Engineer: Which surface of the target does this nanobody cover?

Analyst: It covers a mostly helical stretch and the adjoining strand of a stress responsive A/B barrel domain from Cytophagales. The structures and binding effects are all predictions and may be mistaken.

Engineer: Here is the target: MFVHHVFFWLKSPNDATVRAEFTKALQELVTISTIRQSHIGIPAATNRPVVDNTYAFSLLLMFDNKADHDDYQDDPDHHRFIERCSAWWERVQVYDAVETD

And the starting nanobody, numbered sequentially rather than by an antibody scheme: QVQLVESGGGLVQPGRSLRLSCAASGYTVADHYSAWYRQAPGKQRELVASITESDVTHYADSVKGRFTISRDNGKNTVYLQMNSLKPEDTAVYYCNVDFSNYWGQGTQVTVSS

Here is the predicted structure of the unmutated complex.
Amino acid sequence: MFVHHVFFWLKSPNDATVRAEFTKALQELVTISTIRQSHIGIPAATNRPVVDNTYAFSLLLMFDNKADHDDYQDDPDHHRFIERCSAWWERVQVYDAVETD
Amino acid sequence: QVQLVESGGGLVQPGRSLRLSCAASGYTVADHYSAWYRQAPGKQRELVASITESDVTHYADSVKGRFTISRDNGKNTVYLQMNSLKPEDTAVYYCNVDFSNYWGQGTQVTVSS
Repeated sequence: MFVHHVFFWLKSPNDATVRAEFTKALQELVTISTIRQSHIGIPAATNRPVVDNTYAFSLLLMFDNKADHDDYQDDPDHHRFIERCSAWWERVQVYDAVETD
Repeated sequence: QVQLVESGGGLVQPGRSLRLSCAASGYTVADHYSAWYRQAPGKQRELVASITESDVTHYADSVKGRFTISRDNGKNTVYLQMNSLKPEDTAVYYCNVDFSNYWGQGTQVTVSS
């Protein structure tokens, strides 16, 4: 299992039109066939010193393996997502993880 | 720390060619996503071309067939070959590696008769 977890900060985080379009783009992105499971989220209503709740969107993707993750990155729909959305974000942070053992 | 330096821009006539270079330091371009963006005055920065860690390339419709992205791992450099330039290609061109927050000064491309 390969986990690809992406956090997006937006230039205008309170712009409702941008947020609606970004959500729609994420919903289309997660239909790429190599994705085993996905979650599209916003910061939960939690507020402790260890919680980073400053991002606008969380995208969690699970793949069977690294090769499926790499195929996702090569997919034309992944490029289209970046083409559509990259003008809206100011920061992206990625955490990639594999199972222990 | 990561530094990206764009170069190769200039003033050219329509139909001519330019090759842009993005020299990276503090970071290796091999096996990483890299992209060229451009921004014209009063417009948002737009994605022009990208190359994935598997060397798969993608292009915006407006430049498809005219521009080619490539990289030279030995020189730690990403290139954008721009052929058949049009006035609409006038912009400051920026490279970006791995979706980083680092943006250089860019390189100006002006296509004018």

How do they meet?

Analyst: The binder's CDR2 lies against target Asp74, Pro76 and His79. CDR1 and CDR3 meet target Ile82, with CDR3 also reaching Trp89 and Arg91. Framework residues cover target Glu83, Ser86 and Ala87.

Engineer: What does Thr52Ser+Val56Asp do in CDR2?

Analyst: Predicted affinity falls sharply, and the mutant has no reliable pose. Binder Thr52 originally hydrogen-bonds to target Asp74, and Val56 rests against it. A new carboxylate beside that aspartate probably brings repulsion, though losing the threonine methyl may also matter.

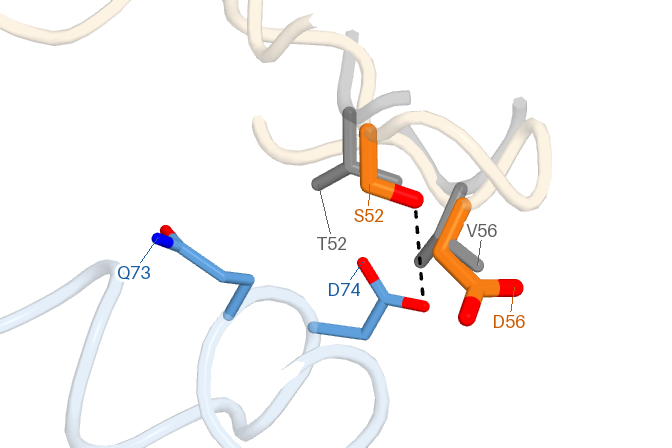
Thr52Ser+Val56Asp near target Gln73 and Asp74, with old side chains gray, new ones orange and target residues blue. Here and below, any dashes link polar atoms that lie close in one sampled model; the discussion ignores those that don't recur across predictions.

Engineer: And Val56Tyr+Tyr59Leu?

Analyst: It is predicted to bind far worse, with no trustworthy placement. Tyrosine may be too large for the valine's spot against target Asp74. Binder Tyr59 only grazes target His79, but its share of the loss is unknown.

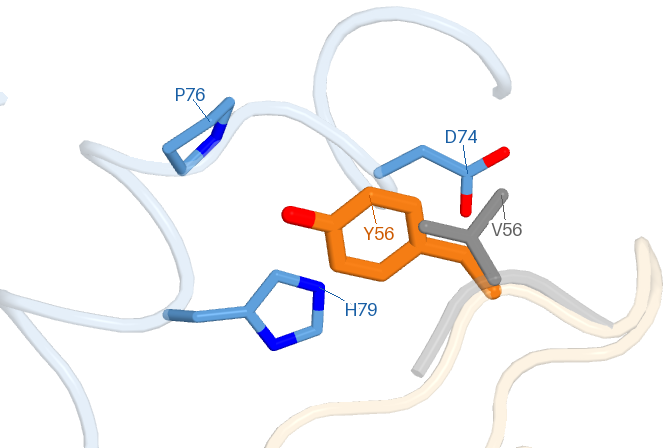
Val56Tyr near target Asp74, Pro76 and His79.

Engineer: How about Ser50Glu+His58Phe?

Analyst: This mutant strongly outperforms the start in silico and becomes the parent sequence. Binder Glu50 keeps serine's hydrogen bond to target His79 and also lies against it, while binder Leu47 loses that contact. Phe58 gives up histidine's bond to the target Asp74 backbone but spreads across Asp74, Asp75, Pro76 and His79. A carboxylate suits a histidine partner and a flat ring suits proline, so either could contribute.

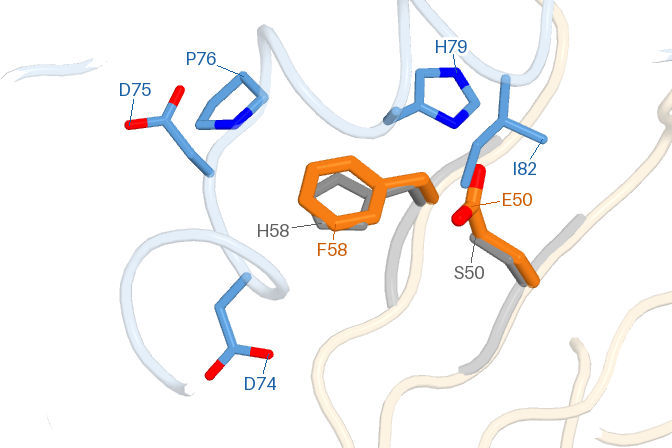
Ser50Glu+His58Phe with target Asp74, Pro76 and His79.

Engineer: What about His32Asn+Tyr33Trp in CDR1, joined by Asn101Asp in CDR3?

Analyst: Predicted affinity rises, and all three enter the parent sequence. Binder position 32 has no lasting contact either way, and Trp33 sits on target Ile82 as tyrosine does. Asp101 only brushes target Glu90 and Arg91, where asparagine leans on Arg91. Elsewhere, binder Tyr37 gains a hydrogen bond to target Ser86, and Phe99 makes contact with target Trp89. The larger indole may reseat the binder, though no mutation is isolated.

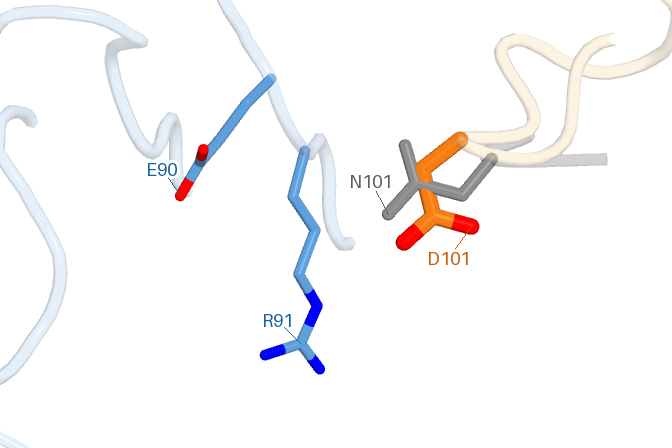
Asn101Asp beside target Glu90 and Arg91.

Engineer: How does Glu50Asp+Val56Ser+Tyr59Asp compare?

Analyst: The calculation heavily disfavors it. Binder Asp50 still bonds to target His79, but Ser56 hardly reaches Asp74 and Asp59 has no stable contact. Binder Phe58 slips off target Asp74 and Asp75, and Phe99 off Trp89. Shorter, polar side chains seem to leave the interface looser.

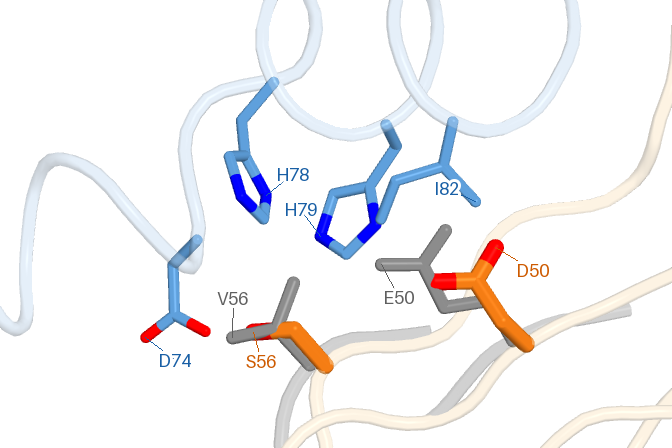
Glu50Asp+Val56Ser near target Asp74 and His79.

Engineer: Take Glu50Tyr+Val56His+Phe58Gln.

Analyst: Predicted affinity is far lower, and no dependable pose emerges. The binder's partners for target His79, Asp74 and Pro76 all change together. Crowding by the new rings or loss of the phenyl surface could be responsible.

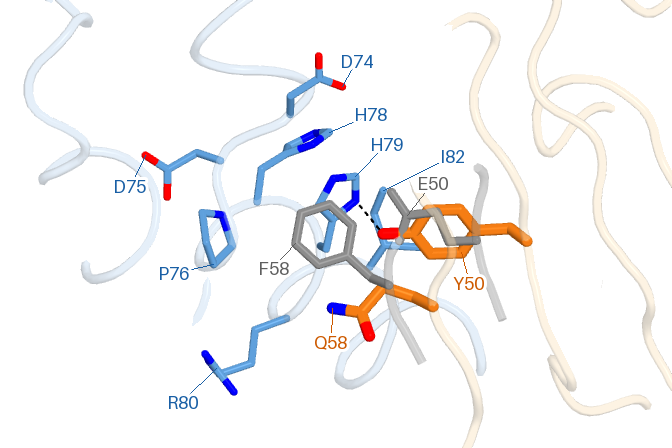
Glu50Tyr+Phe58Gln near target Asp74, Pro76 and His79.

Engineer: And Val56His+Tyr59Thr?

Analyst: It underperforms badly in silico. Binder His56 lies on target Asp74 as valine does, and Thr59 skims His79 as tyrosine does. Binder Phe99 leaves target Trp89, but the contacts hardly explain so large a drop.

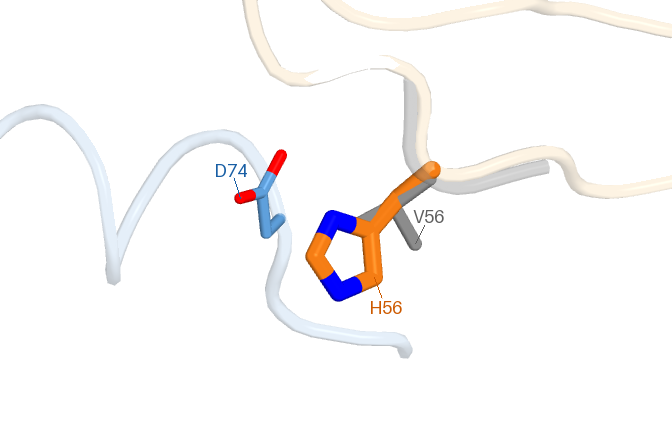
Val56His beside target Asp74.

Engineer: What happens with Ser54Gly+Phe58Leu+Asp101Asn?

Analyst: Predicted affinity falls steeply. Binder Gly54 lacks the hydroxyl that bonds to target Asp74, and Leu58 keeps only His79 from the ring's footprint. Asn101 merely brushes target Glu90, and binder Leu47 returns to His79. The weakened hold around Asp74 is the likeliest cause.

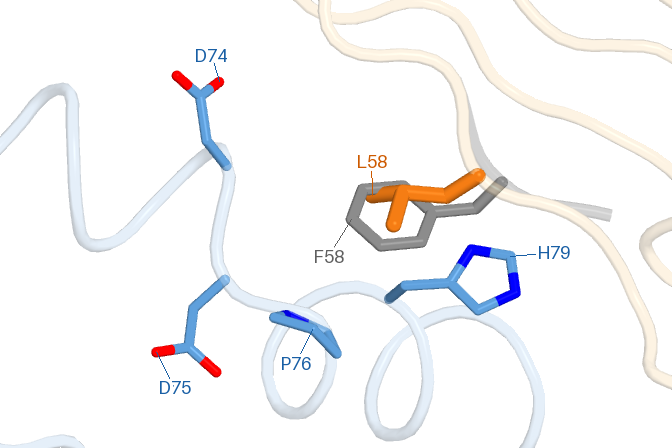
Phe58Leu with target Asp74, Asp75, Pro76 and His79.

Engineer: How does Thr52Arg+Val56Arg+Tyr59Thr fare?

Analyst: It is predicted to bind much worse. Binder Arg52 bonds to target Gln73 instead of Asp74. Arg56 stays against Asp74 and bonds to its backbone, while Thr59 still grazes His79. Neither arginine forms a salt bridge, and binder Trp33 loses target Ile82, so their bulk may outweigh any attraction to the aspartate.

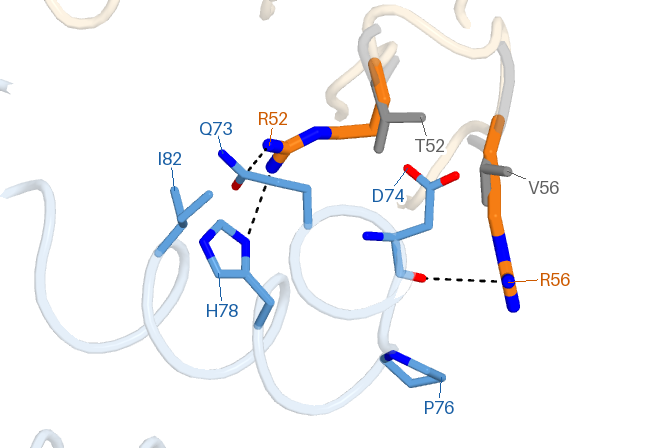
Thr52Arg+Val56Arg near target Gln73, Asp74 and Ile82.

Engineer: What about Thr52Ile+Phe58Met+Tyr59Leu?

Analyst: The calculation strongly disfavors it and cannot place the binder reliably. Isoleucine has no hydroxyl for target Asp74, and methionine has no flat face for Pro76 and His79. Hydrophobicity alone seems insufficient here.

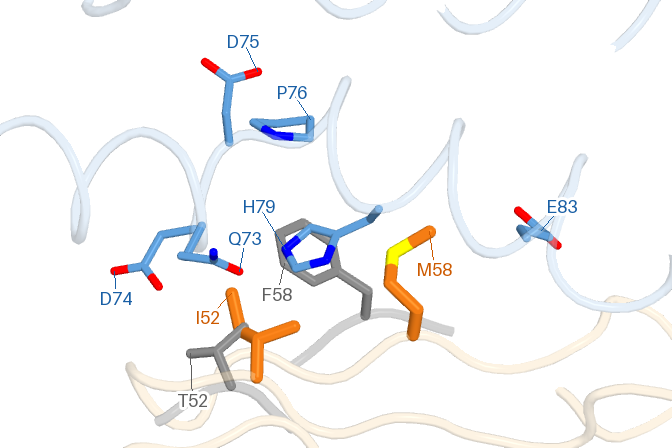
Thr52Ile+Phe58Met near target Asp74, Pro76 and His79.

Engineer: And Glu53Tyr+Phe58Val+Phe99Trp?

Analyst: Predicted affinity is much lower, with no credible pose. Removing the binder's negative charge near target Asp70 might be expected to help. However, Val58 is much smaller than the ring it replaces, and Trp99 may crowd target Ile82 and Trp89.

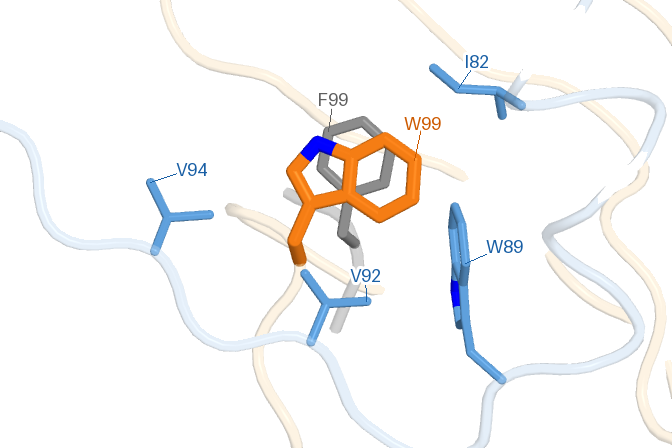
Phe99Trp near target Ile82 and Trp89.

Engineer: Consider Trp33Tyr+Asp101Glu.

Analyst: It underperforms the parent sequence in silico. Binder Tyr33 still meets target Ile82, and the longer Glu101 now rests on Arg91. Binder Tyr37 loses its hydrogen bond to target Ser86, which may cost more than that closer contact gains.

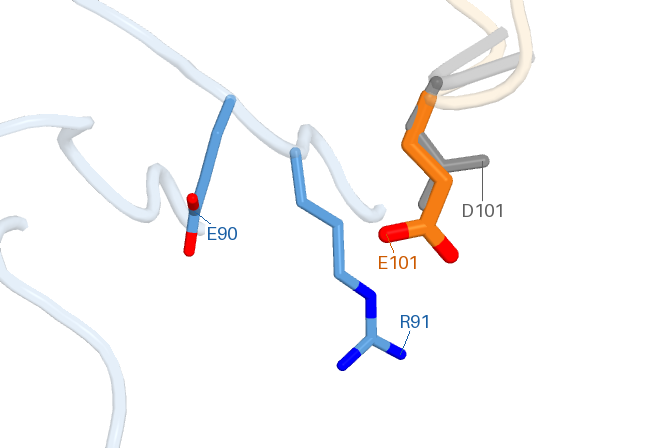
Asp101Glu beside target Glu90 and Arg91.

Engineer: What does Trp33Tyr+Phe58His give?

Analyst: Predicted affinity falls a long way. Binder Tyr33 keeps target Ile82. His58 bonds to the target Asp74 backbone and touches His79, as Leu47 now does, but misses Asp75 and Pro76. The binder also loses the Ser86 bond and Trp89 contact. Both mutants with Tyr33 restored lose ground, and the larger drop here suggests that Phe58 matters.

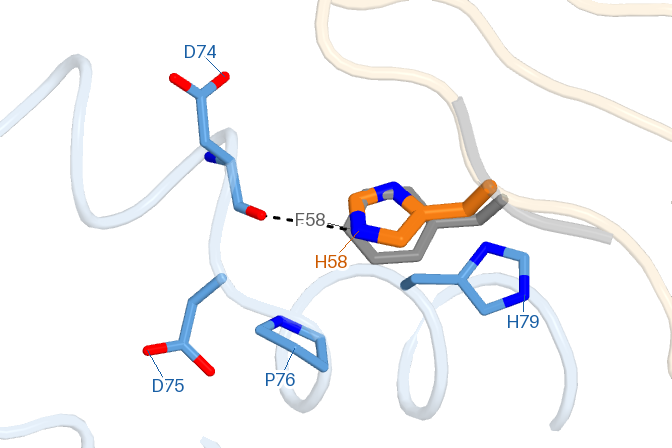
Phe58His with target Asp74, Asp75, Pro76 and His79.

Engineer: How about Glu53Gly+Ser54Arg+Tyr59Ile?

Analyst: Predicted affinity is about level, so the parent sequence stays. Binder Gly53 removes the charge near target Asp70 and grazes Gln73. Arg54 replaces serine's hydrogen bond with salt bridges to target Asp71 and Asp74, plus a bond to the Asp70 backbone. Ile59 drifts from target His79, and binder Phe99 leaves Trp89. Those losses, or the cost of desolvating charges, may offset the new pairing.

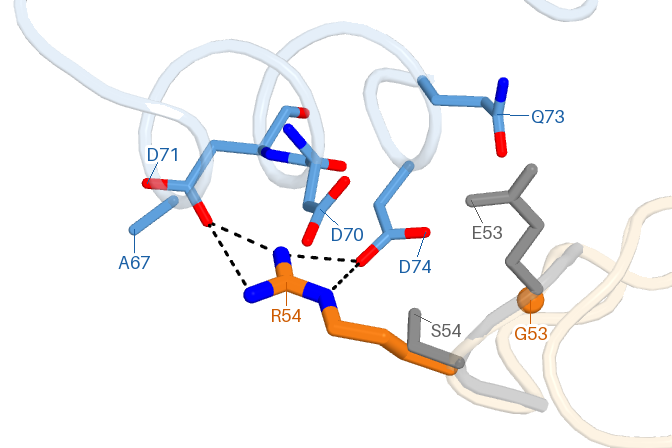
Glu53Gly+Ser54Arg near target Asp70, Asp71 and Asp74.

Engineer: And Glu50Trp+Phe99His?

Analyst: It is predicted to bind far worse, and its placement is uncertain. Tryptophan puts a large ring where the binder's carboxylate bonds to target His79. Histidine is a more polar partner than phenylalanine for target Ile82 and Trp89. Either could disrupt the fit.

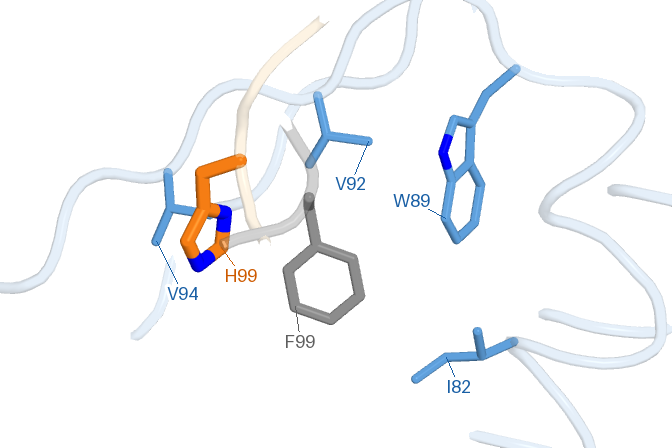
Phe99His, laid onto the parent sequence's pose, near target Ile82 and Trp89.

Engineer: What does Glu53Pro+Asp55Gly do?

Analyst: The calculation favors it, and it becomes the parent sequence. Binder Pro53 removes the negative charge near target Asp70 and lightly touches Gln73. Position 55 has no persistent contact before or after. Shedding acids near an acidic patch plausibly eases repulsion, and proline and glycine may also suit the loop's turn.

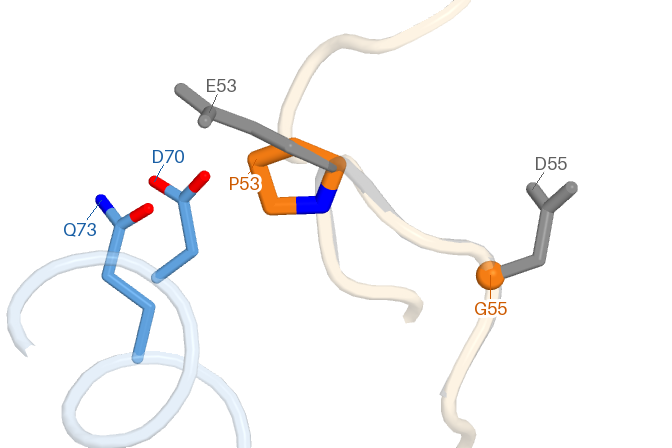
Glu53Pro+Asp55Gly near target Asp70 and Gln73.

Engineer: And Trp33Tyr+Phe58Asn?

Analyst: It underperforms in silico by a wide margin. Binder Tyr33 stays on target Ile82, but the small, polar Asn58 retains only His79. Binder Tyr37 loses its bond to target Ser86, as in each mutant that restores Tyr33, suggesting that Trp33 supports it indirectly.

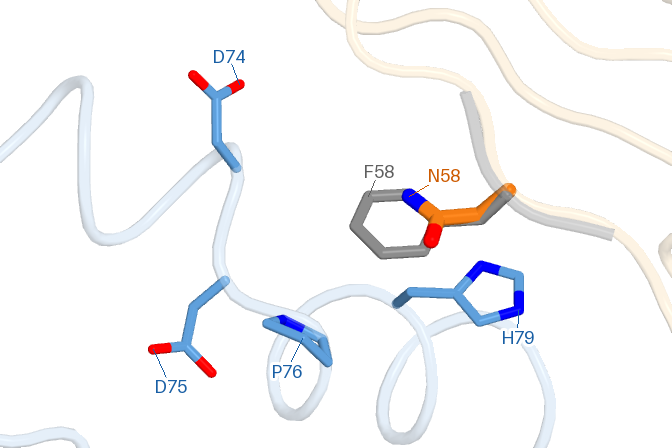
Phe58Asn with target Asp74, Asp75, Pro76 and His79.

Engineer: Which design is best overall?

Analyst: It carries His32Asn+Tyr33Trp+Ser50Glu+Glu53Pro+Asp55Gly+His58Phe+Asn101Asp, has a confidently modelled interface, and is predicted to bind far better than the start.

Its sequence is: QVQLVESGGGLVQPGRSLRLSCAASGYTVADNWSAWYRQAPGKQRELVAEITPSGVTFYADSVKGRFTISRDNGKNTVYLQMNSLKPEDTAVYYCNVDFSDYWGQGTQVTVSS

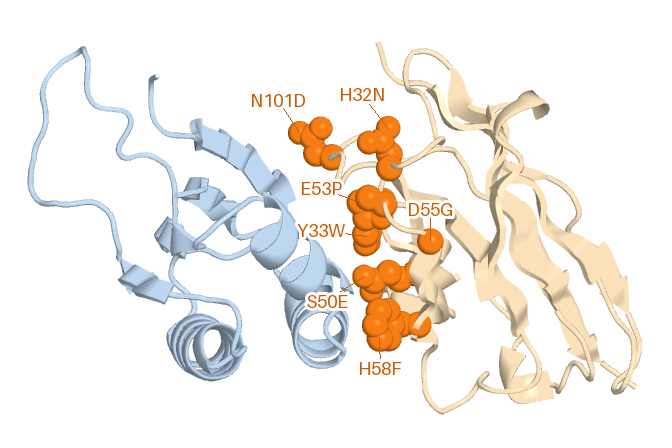
The whole final complex, with the target pale blue, the binder pale orange and side chains that differ from the start as orange spheres.

Engineer: So what does this target want from a binder?

Analyst: The predictions favor a compact CDR2 around target Asp74, with hydrogen bonds from binder Thr52 and Ser54 and nonpolar contact from Val56. Arginine at 54 appears tolerated. They also favor binder Glu50 bonding to target His79, and Phe58 covering target Asp74 through Pro76 and His79. Binder Trp33 and Phe99 cover target Ile82, while framework Tyr37 bonds to Ser86 and Leu47 meets Ile82 and Glu83.

The mutations come in groups, so individual roles remain inferences. Still, the predictions argue against acids at binder positions 53 and 55, bulky rings at 50, and replacing Thr52, Val56 or Phe58. Extra polar bonds do not appear to compensate for a poorer fit.